# Design review: a minibinder for a beta-catenin-like protein 1 domain

The target was the beta-catenin-like protein 1 N-terminal domain-containing protein from Protostomia.

Target sequence: MVESEPDAEAMDEIGFKKLLLQFEKRVYKNQEMRIKYPDLPEKFMEAEIELNEIVHEMHVMATVPEHYQILVDLRSVQSLLQLISHDNTDISIAVIDLLQELTDPDILNENEDTVGVLVDALQS

Starting binder: MSKKEALEQLKKFRKALKEVDKELIKIKRKRKKNGNPYPNYYKSDSFKKHLKQLEEILKEMKKN

Predicted complex (target, then binder):
């Protein structure tokens, strides 16, 4: 049998943390730009495009649920929950899609410890 | 909490989240129909209701 695609790159703990730190930085930048320029979408929309992009990149985290504790450690679940009510509906929808994938019961049924980690994170 | 209880809480969370998503999709379609090029929107009473339901699920999980 001929394989048509190369193996997927596994995300390690350092890469998982770097992605989340980038996410948190873009959340902060978007908040800053909207506060500074509330009536100038051309000033804050680039920050929102960048935030939307990293939320889409974060789907890779669902392939390594063993690292979900890092989401808790950086309080990124809370950052995601706060974004559900973001004024930019594209960001809110992207965040909901990400949360749905991270909590996929197929992933969690095979990782007993991960279920507890996510519930604890949602509770905080 | 047992694994079964945790999975049930996540199922409730996912269901509430899906209802919020449906409201966001309605808002996005309405803005596109009205020709608004920027994704600023007024949050509907229905969106606020479903967001409140999601928040109540999260509070229930926090208590246990």
């Amino acid at each position: 049998m001929v394989e048509s695609e190369p193996d997927a790159e596994a995300m390690d703990e350092i890469g998982f943390k770097k992605l989340l730190l980038q996410f948190e930085k873009r959340v902060y930048k978007n908040q800053e730009m909207r506060i500074k320029y509330p009536d100038l979408p051309e000033k804050f929309m680039e920050a929102e495009i960048e935030l939307n992009e990293i939320v889409h990149e974060m789907h890779v985290m669902a392939t390594v649920p063993e690292h979900y504790q890092i989401l808790v450690d950086l309080r990124s679940v809370q950052s995601l929950l706060q974004l559900i009510s973001h004024d930019n509906t594209d960001i809110s929808i992207a965040v909901i899609d990400l949360l749905q994938e991270l909590t996929d019961p197929d992933i969690l049924n095979e990782n007993e410890d991960t279920v507890g980690v996510l519930v604890d994170a949602l509770q905080s | 909490m047992s694994k079964k209880e945790a999975l049930e809480q996540l199922k409730k969370f996912r269901k509430a989240l899906k209802e919020v998503d449906k409201e966001l999709i309605k808002i996005k379609r309405k803005r596109k129909k009205n020709g608004n090029p920027y994704p600023n929107y007024y949050k509907s009473d229905s969106f606020k209701k479903h967001l409140k339901q999601l928040e109540e699920i999260l509070k229930e999980m926090k208590k246990n």

All structures and binding outcomes here were predicted by computation, and none was measured.

## V20F, D21V and Y41W

Together, the binder mutations V20F, D21V and Y41W weakened predicted affinity relative to the starting design, which remained the baseline. On the binder's first helix, F20 kept valine's contact with target I96 and added I84, while V21 removed a negative charge near target D97 and reached I93. In the binder's loop, Y41 had rested against target D87, N88 and T89, but W41 retained only T89. The bulkier ring may have fitted poorly there, though no mutation was tested alone.

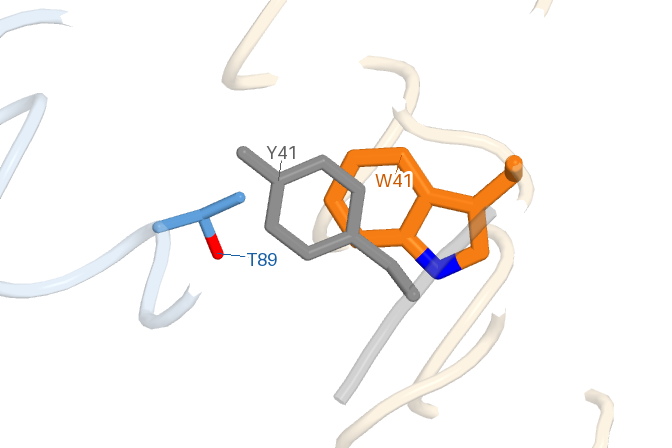
Y41W beside target T89, with the old binder laid onto the new pose, the old side chain in gray, the new one in orange and target residues in blue. Dashes in these pictures mark polar contacts in a single prediction; the text goes by what most predictions agree on, which may be fewer bonds.

## R14H and K62L

R14H with K62L made predicted binding much weaker. In the first helix, binder R14 had hydrogen-bonded to the side chains and backbones of target Q100 and T103 and lain against P105. The shorter histidine kept only part of that network. In the second helix, L62 touched target Q123 just as lysine had, so the loss of arginine's reach and hydrogen-bond donors was the likelier cause.

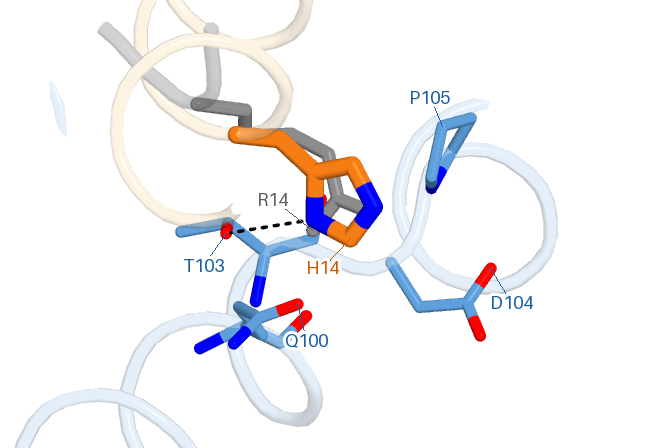
R14H with target Q100, T103, D104 and P105.

## K28W and L51K

For K28W with L51K, predicted binding was lower. Binder K28, late in the first helix, traded its salt bridge to target D90 for a hydrogen bond from tryptophan. In the second helix, L51 had only grazed target I84 and S85, and lysine settled against S85. Either the lost charge pair or the replacement of a hydrophobic helix residue could have been responsible.

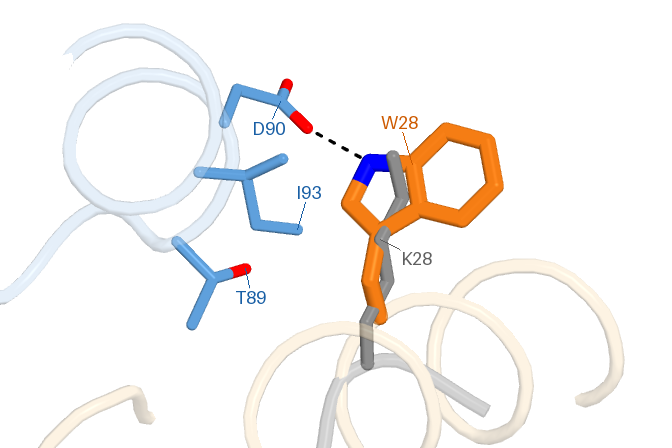
K28W with target T89, D90 and I93.

## K43L, L51G and N64S

The K43L, L51G and N64S variant lost affinity in the prediction. Binder loop residue K43 had formed a salt bridge with target D87 and a hydrogen bond to the S85 backbone. Leucine could do neither and simply leaned on D87. Binder G51 and the terminal S64 gave up only marginal contacts, but glycine may also have loosened the second helix.

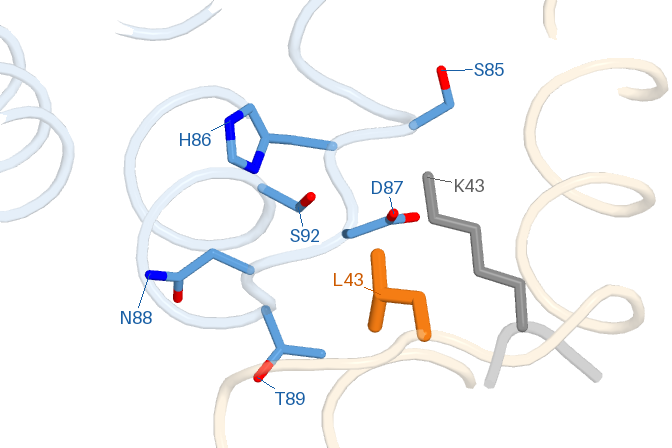
K43L with target S85, H86, D87, N88, T89 and S92, the old binder laid onto the new pose.

## K28S and P39G

K28S with P39G was roughly neutral for predicted binding, and neither was kept. Binder S28 lost the salt bridge to target D90, and G39 in the loop lost proline's contacts with target M45 and N88. New hydrogen bonds, from binder R31 to the target D87 backbone and from the binder Y38 backbone to target R34, may have compensated. The salt bridge therefore looked dispensable, and its loss alone was a poor explanation for the K28W and L51K result.

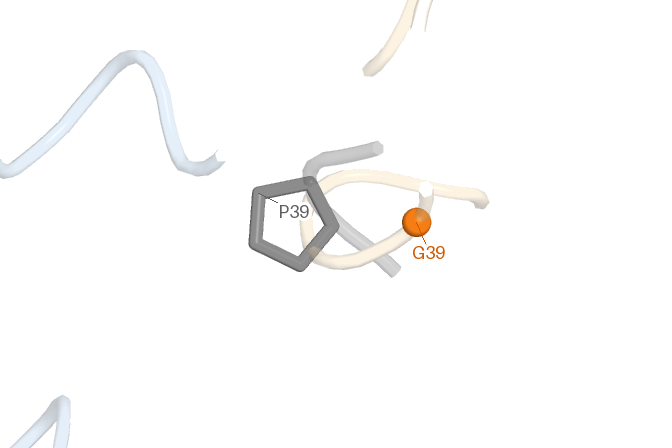
P39G, with the old binder laid onto the new pose and no target residue close enough to draw.

## R14E and K62I

Combining R14E and K62I sharply weakened predicted affinity. The complex could not be modelled reliably, so no new contacts could be read. Glutamate cannot donate arginine's hydrogen bonds to target Q100 and T103, and it would bring a negative charge near target D104. That pointed to binder position 14, although a cost from replacing K62 beside target Q123 could not be excluded.

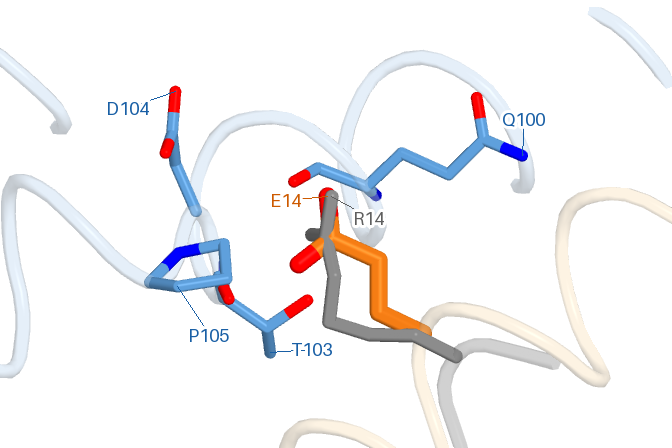
R14E with target Q100, T103, D104 and P105.

## R14F, K18E and I27Y

R14F, K18E and I27Y, all in the first helix, made predicted binding far weaker. Binder F14 lay against target Q100, D104 and P105 but made none of arginine's hydrogen bonds. Binder E18 stayed as peripheral to target Q100 as lysine had been, and Y27 made firmer contact with target T89 than isoleucine had. Covering the patch around target Q100 was apparently no substitute for bonding to it.

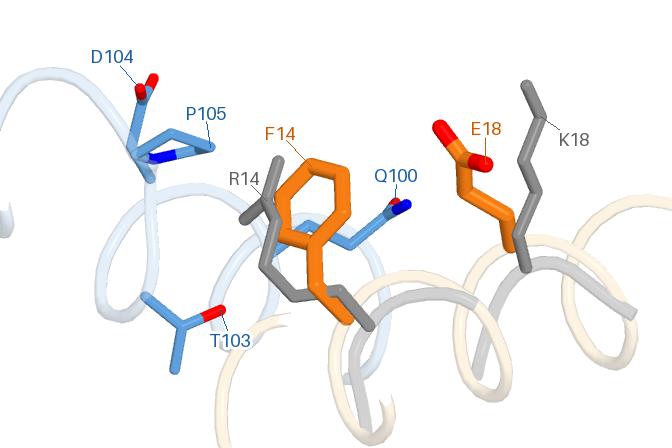
R14F and K18E with target Q100, T103, D104 and P105.

## K3L and P39G

For K3L with P39G, predicted binding held about steady, and the baseline stayed. Near the start of the first helix, binder L3 lost lysine's hydrogen bond to the target N109 backbone, kept contact with E112 and added V115. Binder G39 again withdrew from target M45 and N88, suggesting that the proline's contacts mattered little.

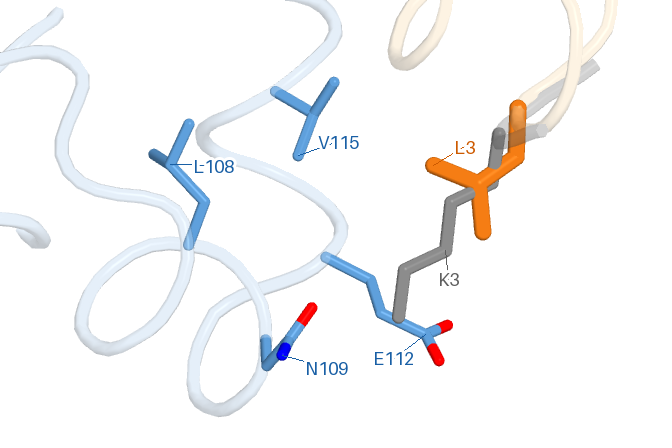
K3L with target L108, N109, E112 and V115.

## Y38G and M61I

The Y38G and M61I variant gained predicted affinity and became the baseline. Glycine removed the contacts of binder loop residue Y38 with target P41 and M45. Late in the second helix, binder I61 kept methionine's contact with target L122 and its backbone hydrogen bond to Q123, but no longer reached V119. Binder L10 newly touched target L118.

Since contacts were mostly lost, they did not readily explain the gain. A freer loop or a better seating of the helices was possible, and neither mutation could be credited alone.

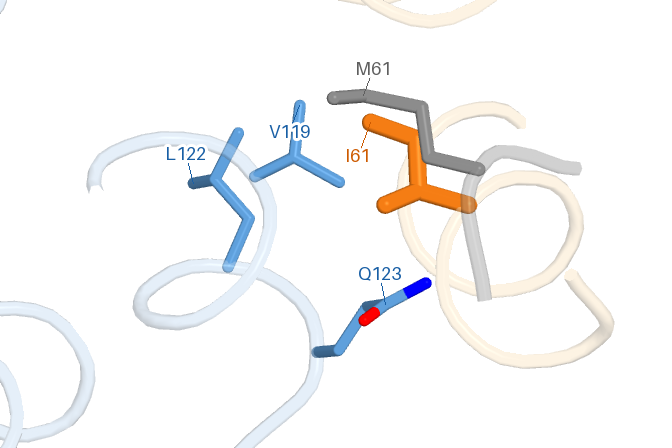
M61I with target V119, L122 and Q123.

## L7Y, R14Q and K43Y

L7Y with R14Q and K43Y was strongly unfavorable for predicted binding. In the first helix, binder Y7 kept leucine's contact with target V115, lost L108 and added a hydrogen bond to N109. Binder Y43 hydrogen-bonded to the target S85 and H86 backbones but lacked the D87 salt bridge. Binder Q14 still bonded to target T103 and the Q100 backbone, yet lost the Q100 side chain and P105. As with histidine, a partial version of arginine's network seemed insufficient.

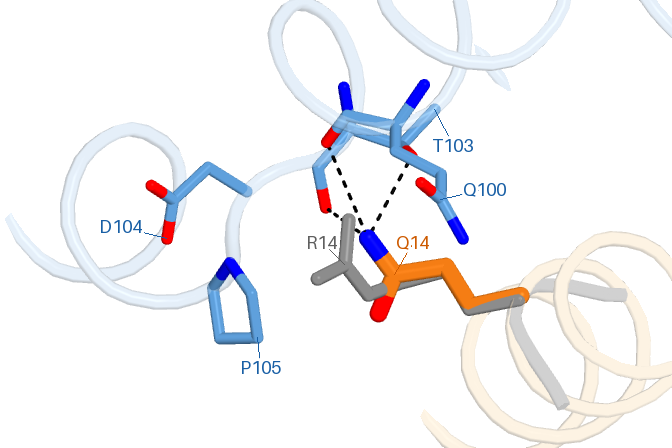
R14Q with target Q100, T103, D104 and P105.

## L17P and I61F

The pair L17P and I61F greatly weakened predicted affinity, leaving no trustworthy model of the complex. Binder L17 had sat in the middle of the first helix against target I96, L99 and Q100. Proline would shrink that hydrophobic contact and, lacking a backbone NH, probably disrupt the helix. Binder F61 might also have crowded target L122.

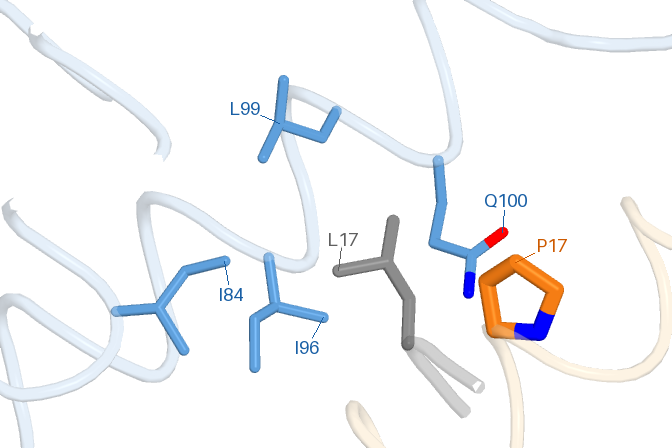
L17P with target I84, I96, L99 and Q100, the variant laid onto the earlier design's pose.

## L7R, P37I and G38S

L7R, P37I and G38S made predicted binding stronger, and all three entered the baseline. Binder L7 had touched target L108 and V115. Arginine kept V115 and added a hydrogen bond to target N109 and a salt bridge to E112, its long stem and charged tip suiting this border between hydrophobic and acidic surface. Binder loop positions 37 and 38 had no persistent target contact before or after. R7 was thus the most plausible contributor, though an effect on loop shape remained possible.

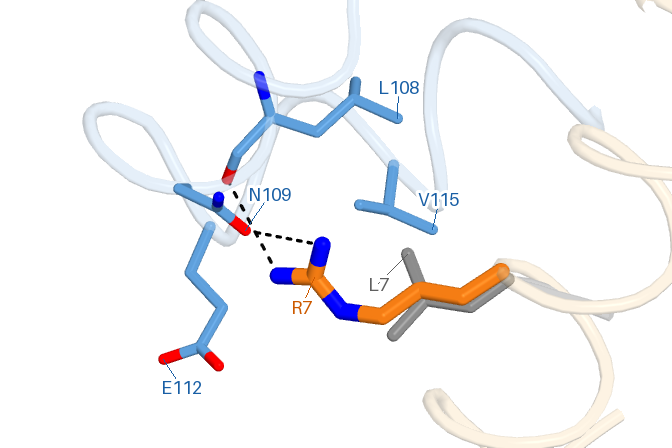
L7R with target L108, N109, E112 and V115.

## V20I and N40Y

For V20I with N40Y, predicted binding was essentially unchanged, and neither was adopted. Binder I20 added target I84 to valine's contact with I96. In the loop, binder Y40 gave up asparagine's hydrogen bond to target R34, formed one to E48 and spread across F44, M45, D87 and N88. Meanwhile, binder P39 moved from target P41 and F44 to N88 and T89. The loop appeared to exchange one arrangement for an equivalent one.

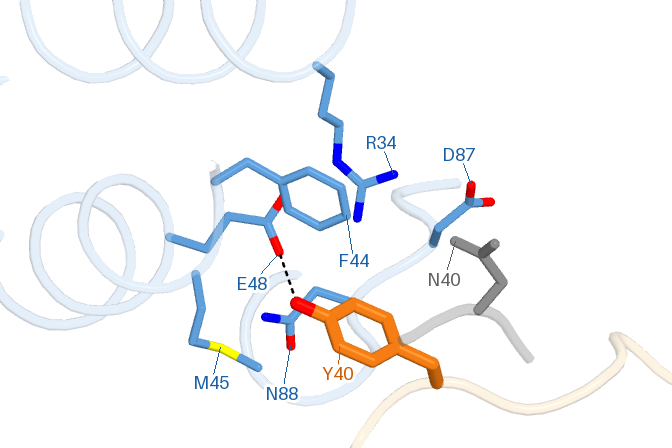
N40Y with target R34, F44, M45, E48, D87 and N88.

## A6M and I25V

The A6M and I25V variant roughly kept its predicted affinity and was not carried forward. In the first helix, binder M6 reached target V115 and V119, which alanine had only brushed, but binder M1 lost V119, perhaps cancelling the benefit. Binder V25, like isoleucine, scarcely met target I93.

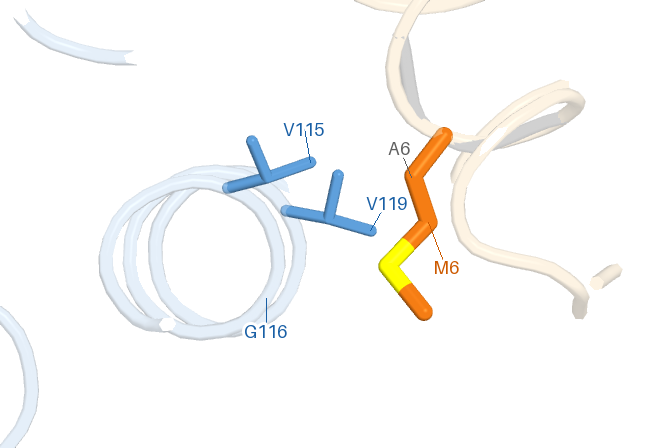
A6M with target V115, G116 and V119.

## D21R and L24A

D21R with L24A was about neutral for predicted binding, so the baseline stood. Binder R21 replaced a like-charge pairing with a salt bridge to target D97 while still touching I96. A turn along the helix, binder A24 kept leucine's contact with target I93 but lost S92. Better charge matching may have offset poorer packing, or both effects may have been small.

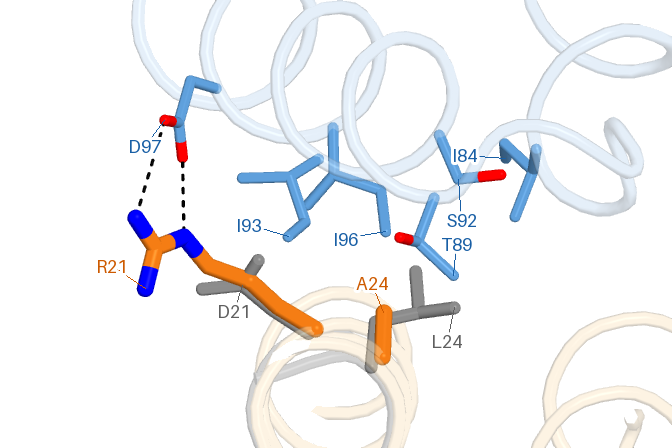
D21R and L24A with target I84, T89, S92, I93, I96 and D97.

## L24A and N40D

L24A paired with N40D weakened predicted affinity and was not kept. Binder A24 again lost target S92. Binder D40 lost asparagine's contacts with target R34 and D87 and made a backbone hydrogen bond to T89. The binder also shifted, with R7 leaving target V115 and L10 leaving L118 and V119.

The R34 bond had been lost in neutral variants too, so its absence was unlikely to be the whole cause. An added negative charge near target D87 and D90, or the smaller alanine without R21 to compensate, could have contributed.

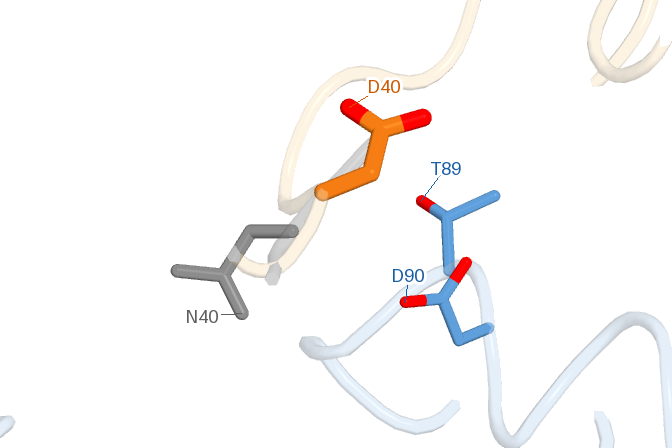
N40D with target T89 and D90, the old binder laid onto the new pose.

## The resulting design

The best design came from Y38G and M61I followed by L7R, P37I and G38S, a net change of L7R, P37I, Y38S and M61I. Its interface was modelled with confidence, and its predicted binding was far better than the starting design's.

Final binder: MSKKEAREQLKKFRKALKEVDKELIKIKRKRKKNGNISPNYYKSDSFKKHLKQLEEILKEIKKN

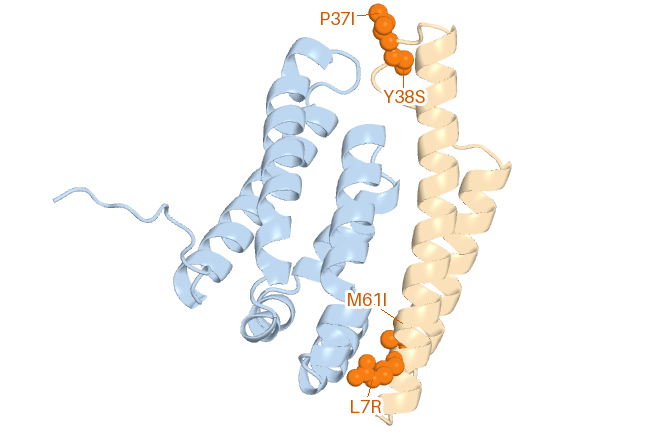
The whole final complex, with the target in pale blue, the binder in pale orange and the side chains that differ from the start as orange spheres.

## What the predictions favored

The clearest preference was for arginine at binder position 14, hydrogen-bonding to target Q100 and T103. Every variant carrying histidine, glutamate, phenylalanine or glutamine there was predicted to bind far worse, although each had other mutations too.

Hydrophobic side chains on intact helices carried much of the remaining interface. Binder L10 met target V115, L118 and V119, binder F13 and L58 met target L81 and L122, and binder I61 also met target L122. Further along, binder L17, V20 and L24 covered the stretch from target S92 to Q100. Of these, L10, F13 and L58 were never varied, so their importance rested on the models alone.

Around that core, the predictions favored positive residues facing the target's acids, especially binder R7 at target E112 and, less certainly, binder K43 at target D87. Salt bridges from binder positions 21 and 28 appeared optional. Binder positions 3, 6, 25 and 39 tolerated change, and position 38 needed no large side chain.

Besides replacing R14, the predictions argued against proline or glycine within the binder's helices, aspartate at position 40, tryptophan at 41 and the loss of L51. Each of these cautions came from combined mutations and remained an inference.